Scientist: The target is the chromophore lyase CpcS/CpeS from Cyanophyceae: MADLSGTWLGTYWQEGVPTRFEATLLQSGNTLTGRILDDNYLGEASLTGEVVGRRISFVKRYLTGSHHSISYTGTVSESEDFMQGQWSISRVGSGSWEAHRGGENLMVELQTRLADRVPASVGASALSQ

The starting minibinder is: SPMTEEERRKKRELEKLTAYALSVAHFSKDPEVMDEMDDKIVRIVNVLQRPEAFRTPAYKDLMNDLLRFAERVHKENQ

In silico complex, binder last:
């Protein structure tokens, strides 16, 4: 069973302008709950949604201010360390988003990328020390 | 040696900036952008693995370089 629980470090784009965010997810069965903290003064939002297979869908709702809801949909990579998709606000707009796992999972992702880029005839072990 | 609160904060900031840089590089049509990112990934891994690095110029230099890289690539993606 895929388990998306943990810390995710993401970016969403609105009219080409990126906003970084940190999400803390808790998955129980197909149900997702959590918090999102945007890298700006708007602050914290709640997250509720679901995961079915590698499809993720959730609603983000800011805890202060307008309290408007944003719909996020996307796909989870086979390695379960990367997600991407689209967000939308009804009758307002839409954009893309991406997220990577934080902490030790991020380290594994980075080291795997370096290893995968090294040609077969070159010692990848020199980079994985 | 356990990390201080300040070092944990710096680690989180570097991780967040790294994820942003990966995202903007992912959208780039320029194949050299990912080569540039890979060079930075080597430095990022080295800093994240060594808690003492957060107290040195290596951390600040990397953060500045990574931010400039990510902002440049973002603008090129427009």
């Amino acid at each position: 069973m895929a388990d998306l629980s943990g810390t995710w470090l993401g970016t969403y784009w609105q009219e080409g302008v990126p906003t970084r965010f940190e999400a803390t997810l808790l998955q129980s069965g197909n149900t997702l709950t959590g918090r999102i903290l945007d890298d700006n003064y708007l602050g914290e939002a709640s997250l509720t949604g679901e995961v079915v297979g590698r499809r993720i869908s959730f609603v983000k709702r800011y805890l202060t201010g307008s309290h408007h809801s944003i719909s996020y949909t996307g796909t989870v990579s086979e390695s379960e360390d990367f997600m991407q998709g689209q967000w939308s606000i009804s009758r307002v707009g839409s954009g893309s988003w991406e997220a990577h796992r934080g902490g030790e999972n991020l380290m594994v992702e980075l080291q795997t990328r370096l290893a995968d880029r090294v040609p077969a005839s070159v010692g990848a072990s020199a980079l994985s020390q | 040696s356990p990390m201080t609160e300040e070092e944990r904060r710096k680690k989180r900031e570097l991780e967040k900036l790294t994820a942003y840089a990966l995202s903007v590089a992912h959208f780039s049509k320029d194949p050299e952008v990912m080569d540039e990112m890979d060079d930075k990934i080597v430095r990022i891994v080295n800093v994240l693995q060594r808690p003492e690095a957060f107290r040195t110029p290596a951390y600040k230099d990397l953060m500045n370089d990574l931010l400039r890289f990510a902002e440049r690539v973002h603008k090129e993606n427009q």

Colleague: Every structure and effect on binding here comes from computation, not experiment.

Scientist: The first round is V24T, where binder V24 only grazes target W13. Does it favour binding or disfavour it?

Colleague: Favours it, by prediction, so this becomes the reference, our best design so far. T24 makes no lasting target contact, leaving the gain unexplained.

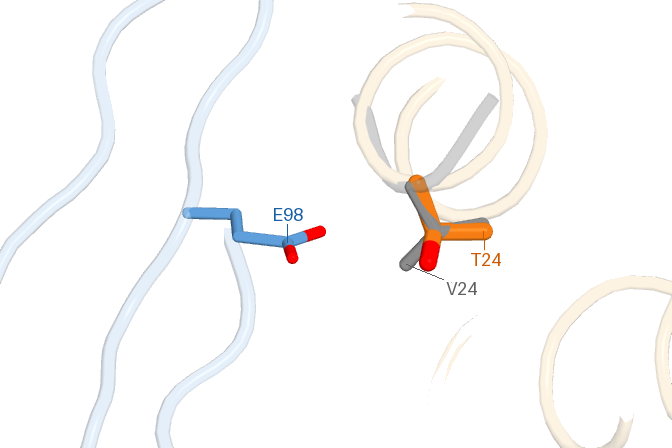
V24T near target E98, with the old binder overlaid on the new pose, the old side chain gray, the new orange and target residues blue. Here and below, any dashes link polar atoms that lie close in one sampled model; the text counts only contacts that most of the models share.

Scientist: Binder L22 rests on target H100, and V45 on target M107, L110 and Q111. Is binding better after L22I with V45Y, or not?

Colleague: It's predicted to be worse, so we keep neither. I22 retains H100, while Y45 trades L110 for target L114. The pose shifts, perhaps to accommodate the ring, though either mutation could be responsible.

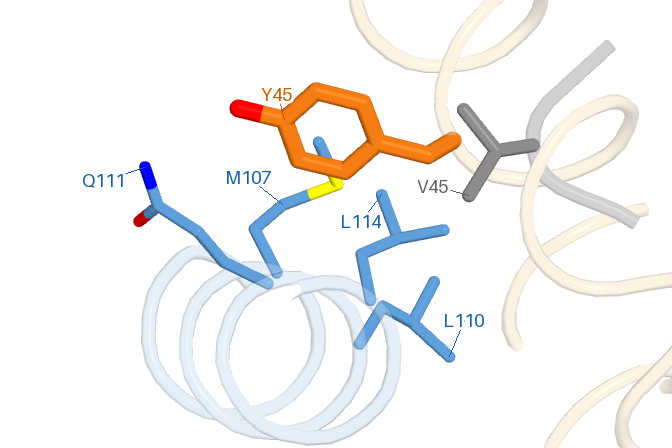
V45Y among target M107, L110, Q111 and L114.

Scientist: Binder E15 lies against target L106, and H74 brushes target W13. What's the verdict on E15V with H74V?

Colleague: Unfavourable, with much weaker predicted binding. The reference stands. No reliable pose emerges, so contacts can't explain the loss.

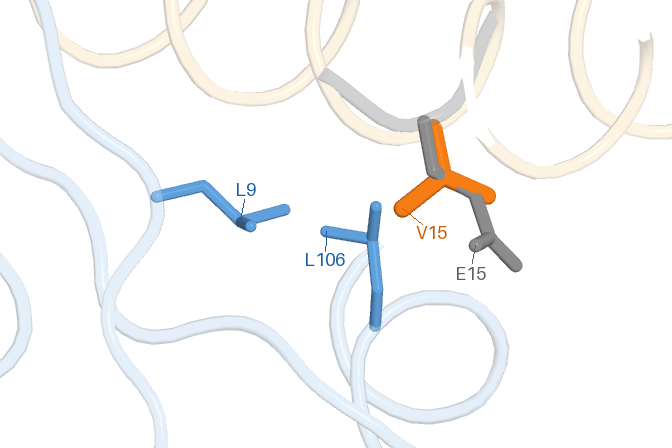
E15V overlaid on the earlier pose, near target L9 and L106.

Scientist: Binder H26 touches target F82, and H74 still brushes W13. Report the expected outcome of H26R with H74F.

Colleague: Likely much impaired relative to the reference, so both are dropped. The binder can't be placed confidently, and the mutations' effects can't be separated.

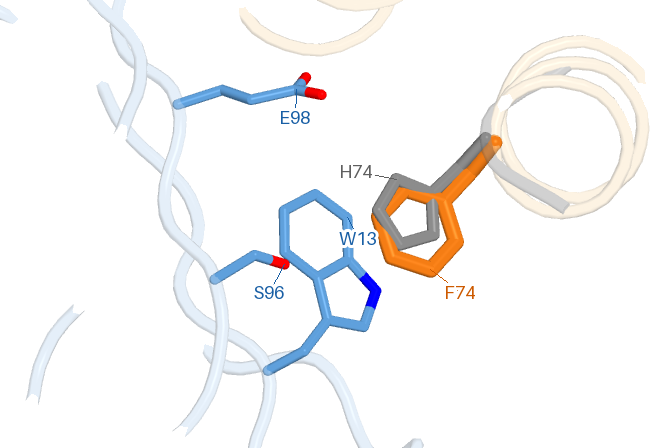
H74F overlaid on the earlier pose, near target W13, S96 and E98.

Scientist: Binder A19, in helix 1, sits against target L9 and H100. Does A19V favour binding or disfavour it?

Colleague: Favours it in the model, and it joins the reference. Valine keeps both partners and reaches target L106, while binder K16 now meets L9. The extra methyl groups probably fill spare hydrophobic space.

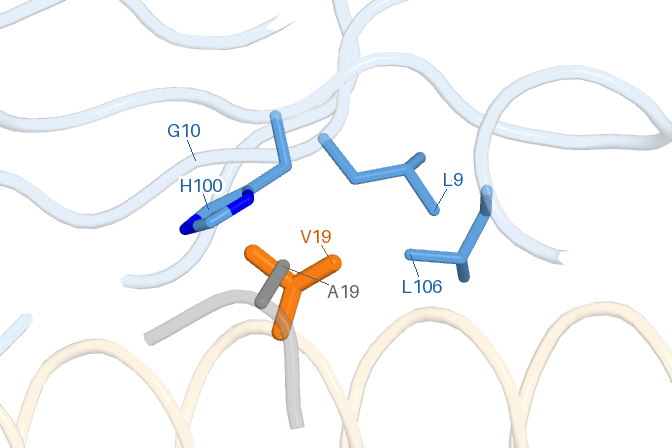
A19V among target L9, G10, H100 and L106.

Scientist: Binder L67, in helix 4, hardly reaches target R20. Is binding better after L67E?

Colleague: Better, yes, as predicted binding goes, and we carry it forward. E67 forms a salt bridge with R20, whose positive charge presumably suits a carboxylate more than a leucine.

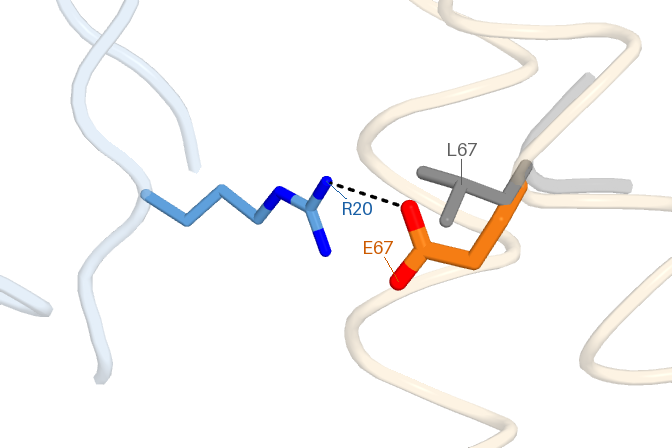
L67E beside target R20.

Scientist: In helix 2, binder D39 forms a salt bridge with target R117, and V42 touches target L114. What's the verdict on D39N with V42M?

Colleague: Unfavourable: computed binding falls sharply, so neither stays. N39 hydrogen-bonds to R117 and M42 keeps L114, but binder V45 loses target Q111. Removing the charge may hurt, as may methionine's length.

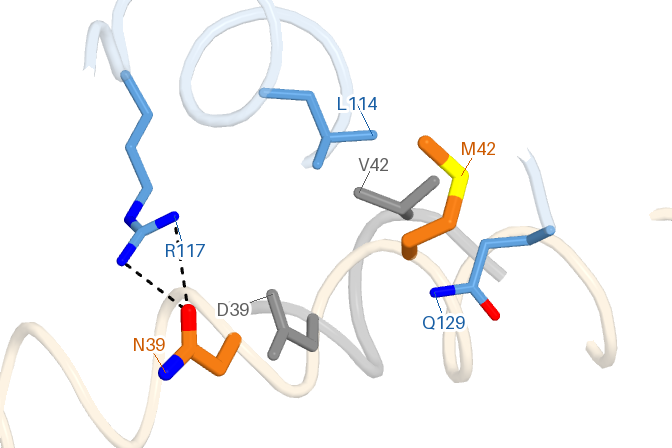
D39N and V42M with target L114, R117 and Q129.

Scientist: Binder E15 touches target L106 and hydrogen-bonds to target G103's backbone. V45 covers target M107, L110 and Q111. What's expected of E15H with V45S?

Colleague: Likely far weaker binding than the reference, which stands. H15 keeps those partners, but S45 only skims M107 and L110, and the pose moves. Lost hydrophobic packing is a plausible cause, though it isn't isolated.

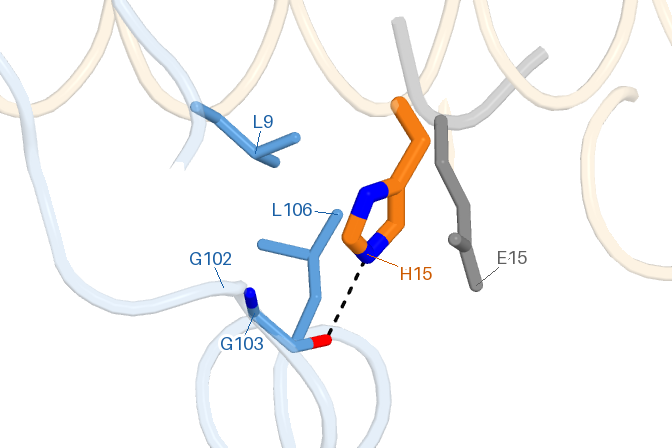
E15H near target L9, G103 and L106.

Scientist: Binder V19 nestles among target L9, H100 and L106, and E67 pairs with target R20. Do V19N and E67D favour binding or disfavour it?

Colleague: Disfavour it strongly, by prediction, so both go. N19 hydrogen-bonds to H100 and L9's backbone but gives up packing against the leucines, and the shorter D67 loses the salt bridge. Either loss could matter.

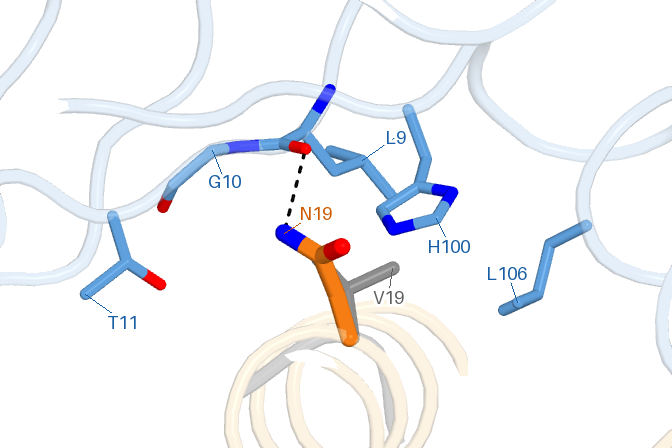
V19N among target L9, T11, H100 and L106.

Scientist: Binder S23 touches target W13 and hydrogen-bonds to target E98, while I41 lies on target L110 and L114. Is binding better after S23F with I41M?

Colleague: No, it's modelled as far worse, and the reference holds. F23 contacts target W13, F82, E98 and H100, and M41 adds target R113. But binder positions 23 and 26 both lose their hydrogen bonds to E98, which extra packing may not repay.

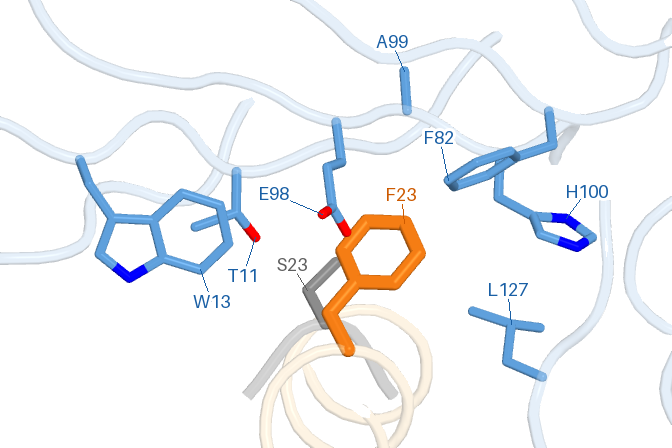
S23F among target W13, F82, E98 and H100.

Scientist: What's the verdict on V19N with V45Q? V19 touches target L9, H100 and L106, and V45 target M107, L110 and Q111.

Colleague: Unfavourable, with much weaker binding expected, so we keep the valines. There's no trustworthy pose, but polar amides probably suit those hydrophobic patches poorly.

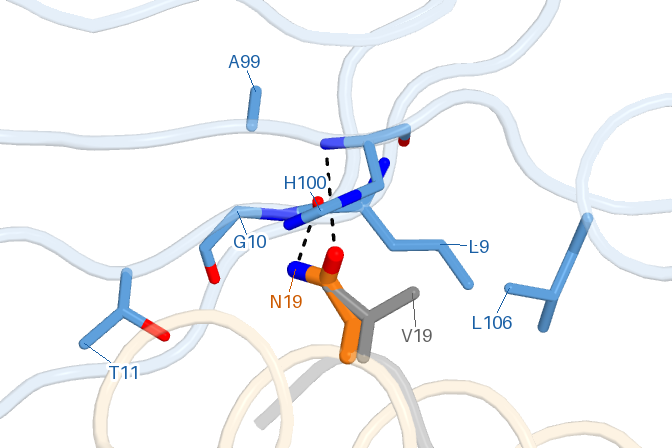
V19N with target L9, T11, H100 and L106.

Scientist: Binder S23 and H26 both hydrogen-bond to target E98, and S23 also meets target W13. Report the expected outcome of S23M with H26Y.

Colleague: Likely severely impaired, so the reference is unchanged. M23 leans on target F82, E98 and H100, and Y26 finds no consistent partner. Again, losing the hydrogen bonds to E98 may be costly.

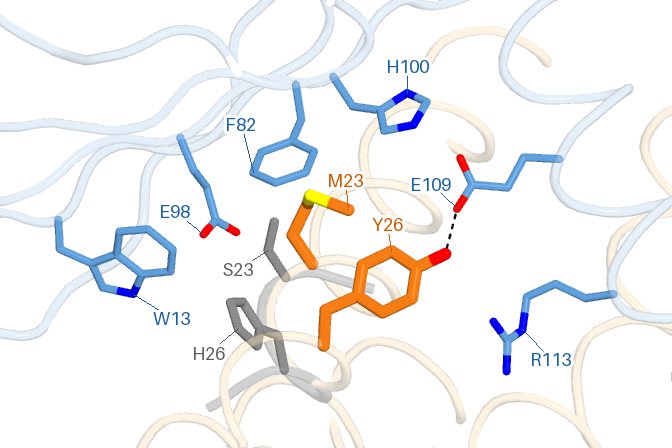
S23M and H26Y near target W13, F82, E98 and H100.

Scientist: Do E15Y and V45N favour binding or disfavour it? E15 contacts target G103 and L106, and V45 target M107, L110 and Q111.

Colleague: Disfavour it heavily in the prediction, and neither is kept. Without a dependable pose, tyrosine's bulk and asparagine's polarity are only suspects.

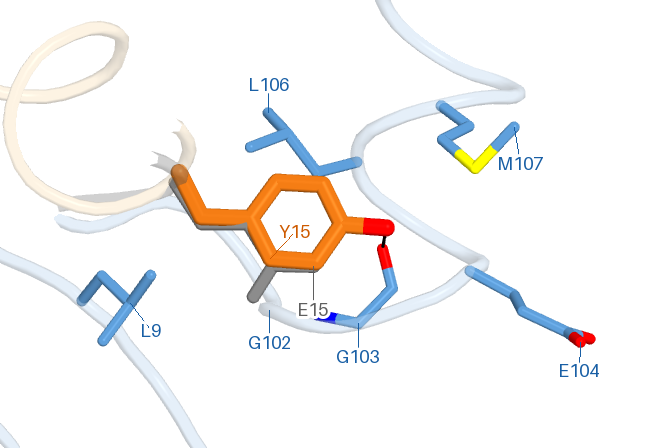
E15Y near target L9, G103, L106 and M107.

Scientist: Binder T24 has no stable target partner, and H74 now rests on target P18. Is binding better after T24V with H74V, or not?

Colleague: Better, the model says. Both enter the reference, undoing V24T. V24 lightly touches target W13 and P18, and V74 keeps P18, whose nonpolar ring may suit valine. Binder D35 gains a backbone hydrogen bond to target R117, though E67 loses its bridge to target R20. Neither mutation earns sole credit.

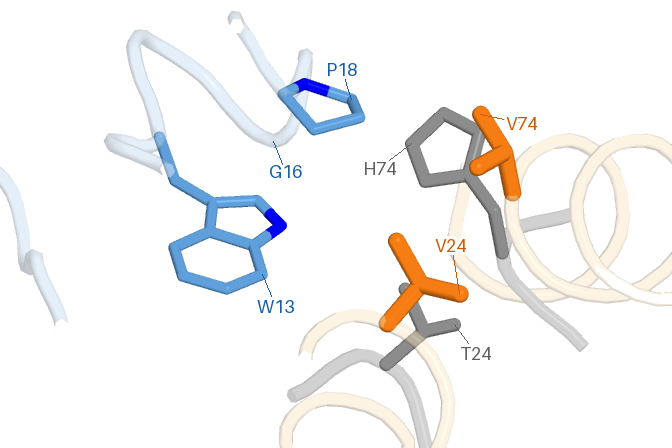
T24V and H74V with target W13, G16 and P18.

Scientist: Binder K16 lies against target L9, while L22 just skims target H100, L110 and R113. What's the verdict on K16T with L22G?

Colleague: Unfavourable: predicted binding is far weaker, so we discard both. The pose is too uncertain to interpret, though glycine could destabilise helix 1.

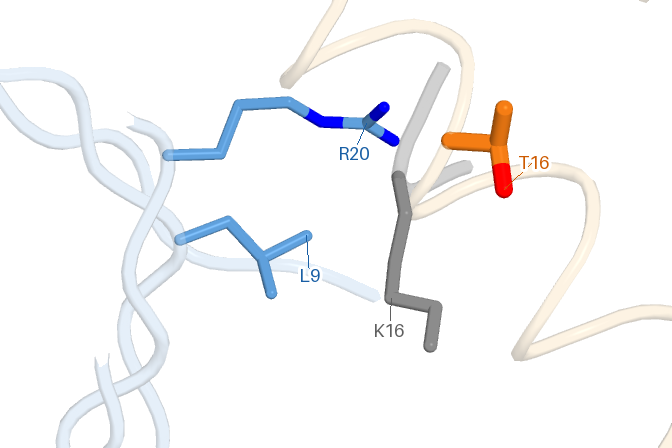
K16T overlaid on the earlier pose, near target L9 and R20.

Scientist: What's expected of S23Y alone? The serine fits against target W13 and E98, hydrogen-bonding to the latter.

Colleague: Likely greatly impaired relative to the reference, so serine stays. No convincing pose results, but this round isolates position 23, which probably has little room for a large side chain.

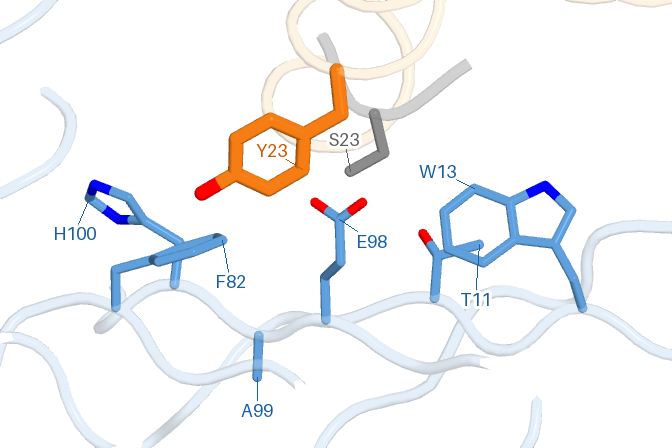
S23Y with target W13, F82, E98 and H100.

Scientist: Binder E71, in helix 4, makes no regular target contact. Does E71Y favour binding or disfavour it?

Colleague: Neither, it seems from the prediction, and we keep E71. Tyrosine finds no steady partner either, which probably explains the indifference.

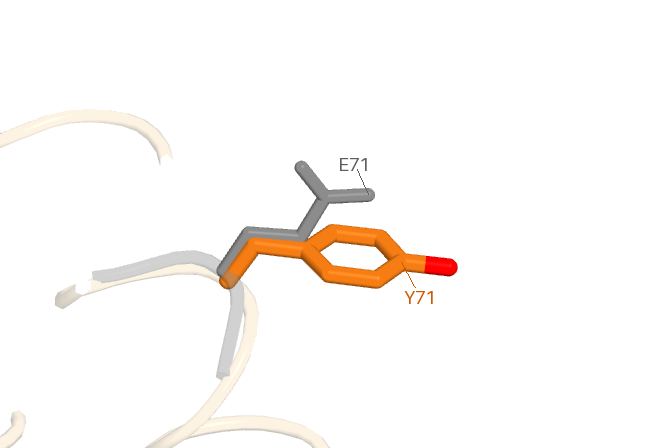
E71Y, with no target residue close enough to draw.

Scientist: Is binding better after S23Y with V45R? S23 meets target W13 and E98, and V45 target M107, L110 and Q111.

Colleague: No, it's computed to be far worse, and the reference stays. Y23 touches W13 and E98 without the hydrogen bond, while R45 keeps M107 and L110 and hydrogen-bonds to Q111. Binder H26 loses its bond to E98, and binder D38 its bridge to target R117. S23Y was damaging alone, so arginine's share is unclear.

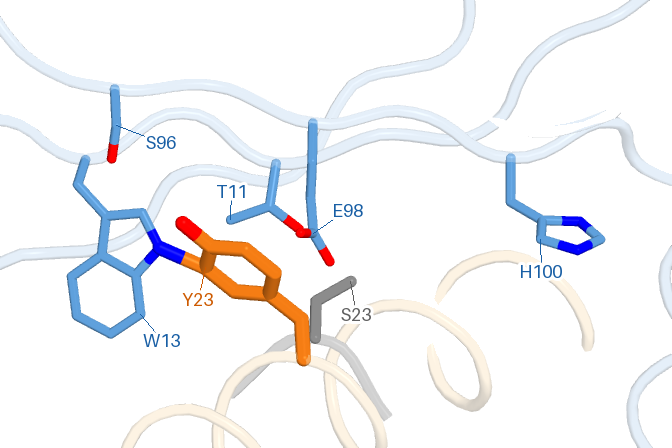
S23Y among target T11, W13, S96, E98 and H100.

Scientist: Which design comes out best overall?

Colleague: The one carrying A19V, L67E and H74V, with a confidently modelled interface and far better predicted binding than the start: SPMTEEERRKKRELEKLTVYALSVAHFSKDPEVMDEMDDKIVRIVNVLQRPEAFRTPAYKDLMNDLERFAERVVKENQ

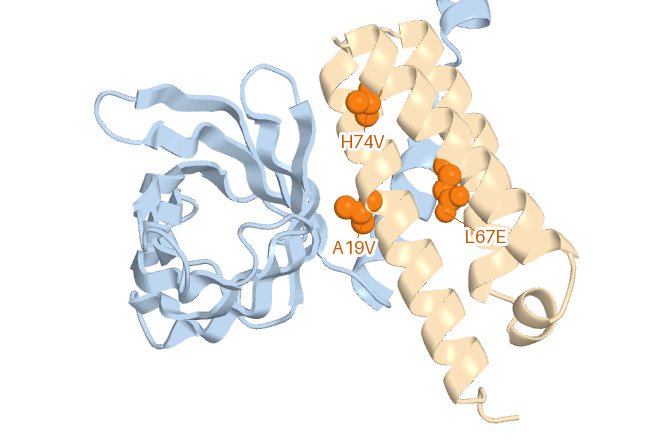
The final complex, with the target pale blue, the binder pale orange and side chains that differ from the start as orange spheres.

Scientist: So what does this target want from a binder?

Colleague: In binder helix 1, the predictions favour a compact hydrophobic side chain at 19, with valine fitting target L9, H100 and L106. They favour small S23 beside target W13, hydrogen-bonding to target E98 along with binder H26. Binder E15 holds target G103 and L106, though it is only ever replaced in paired mutations.

In helix 2, binder I41, V42, V45 and L48 cover the target's hydrophobic M107, L110 and L114, while binder D35, D38 and D39 pair with target R117, and D38 with target R113 too. In helix 4, binder V74 rests on target P18. Glutamate at 67 is favoured over leucine, although its bridge to target R20 doesn't persist in the final model.

The predictions argue against bulk at 23. More tentatively, since these changes come in pairs, they disfavour polar residues at 19, polar or large ones at 45, glycine at 22, replacing H26 and neutralising binder D39.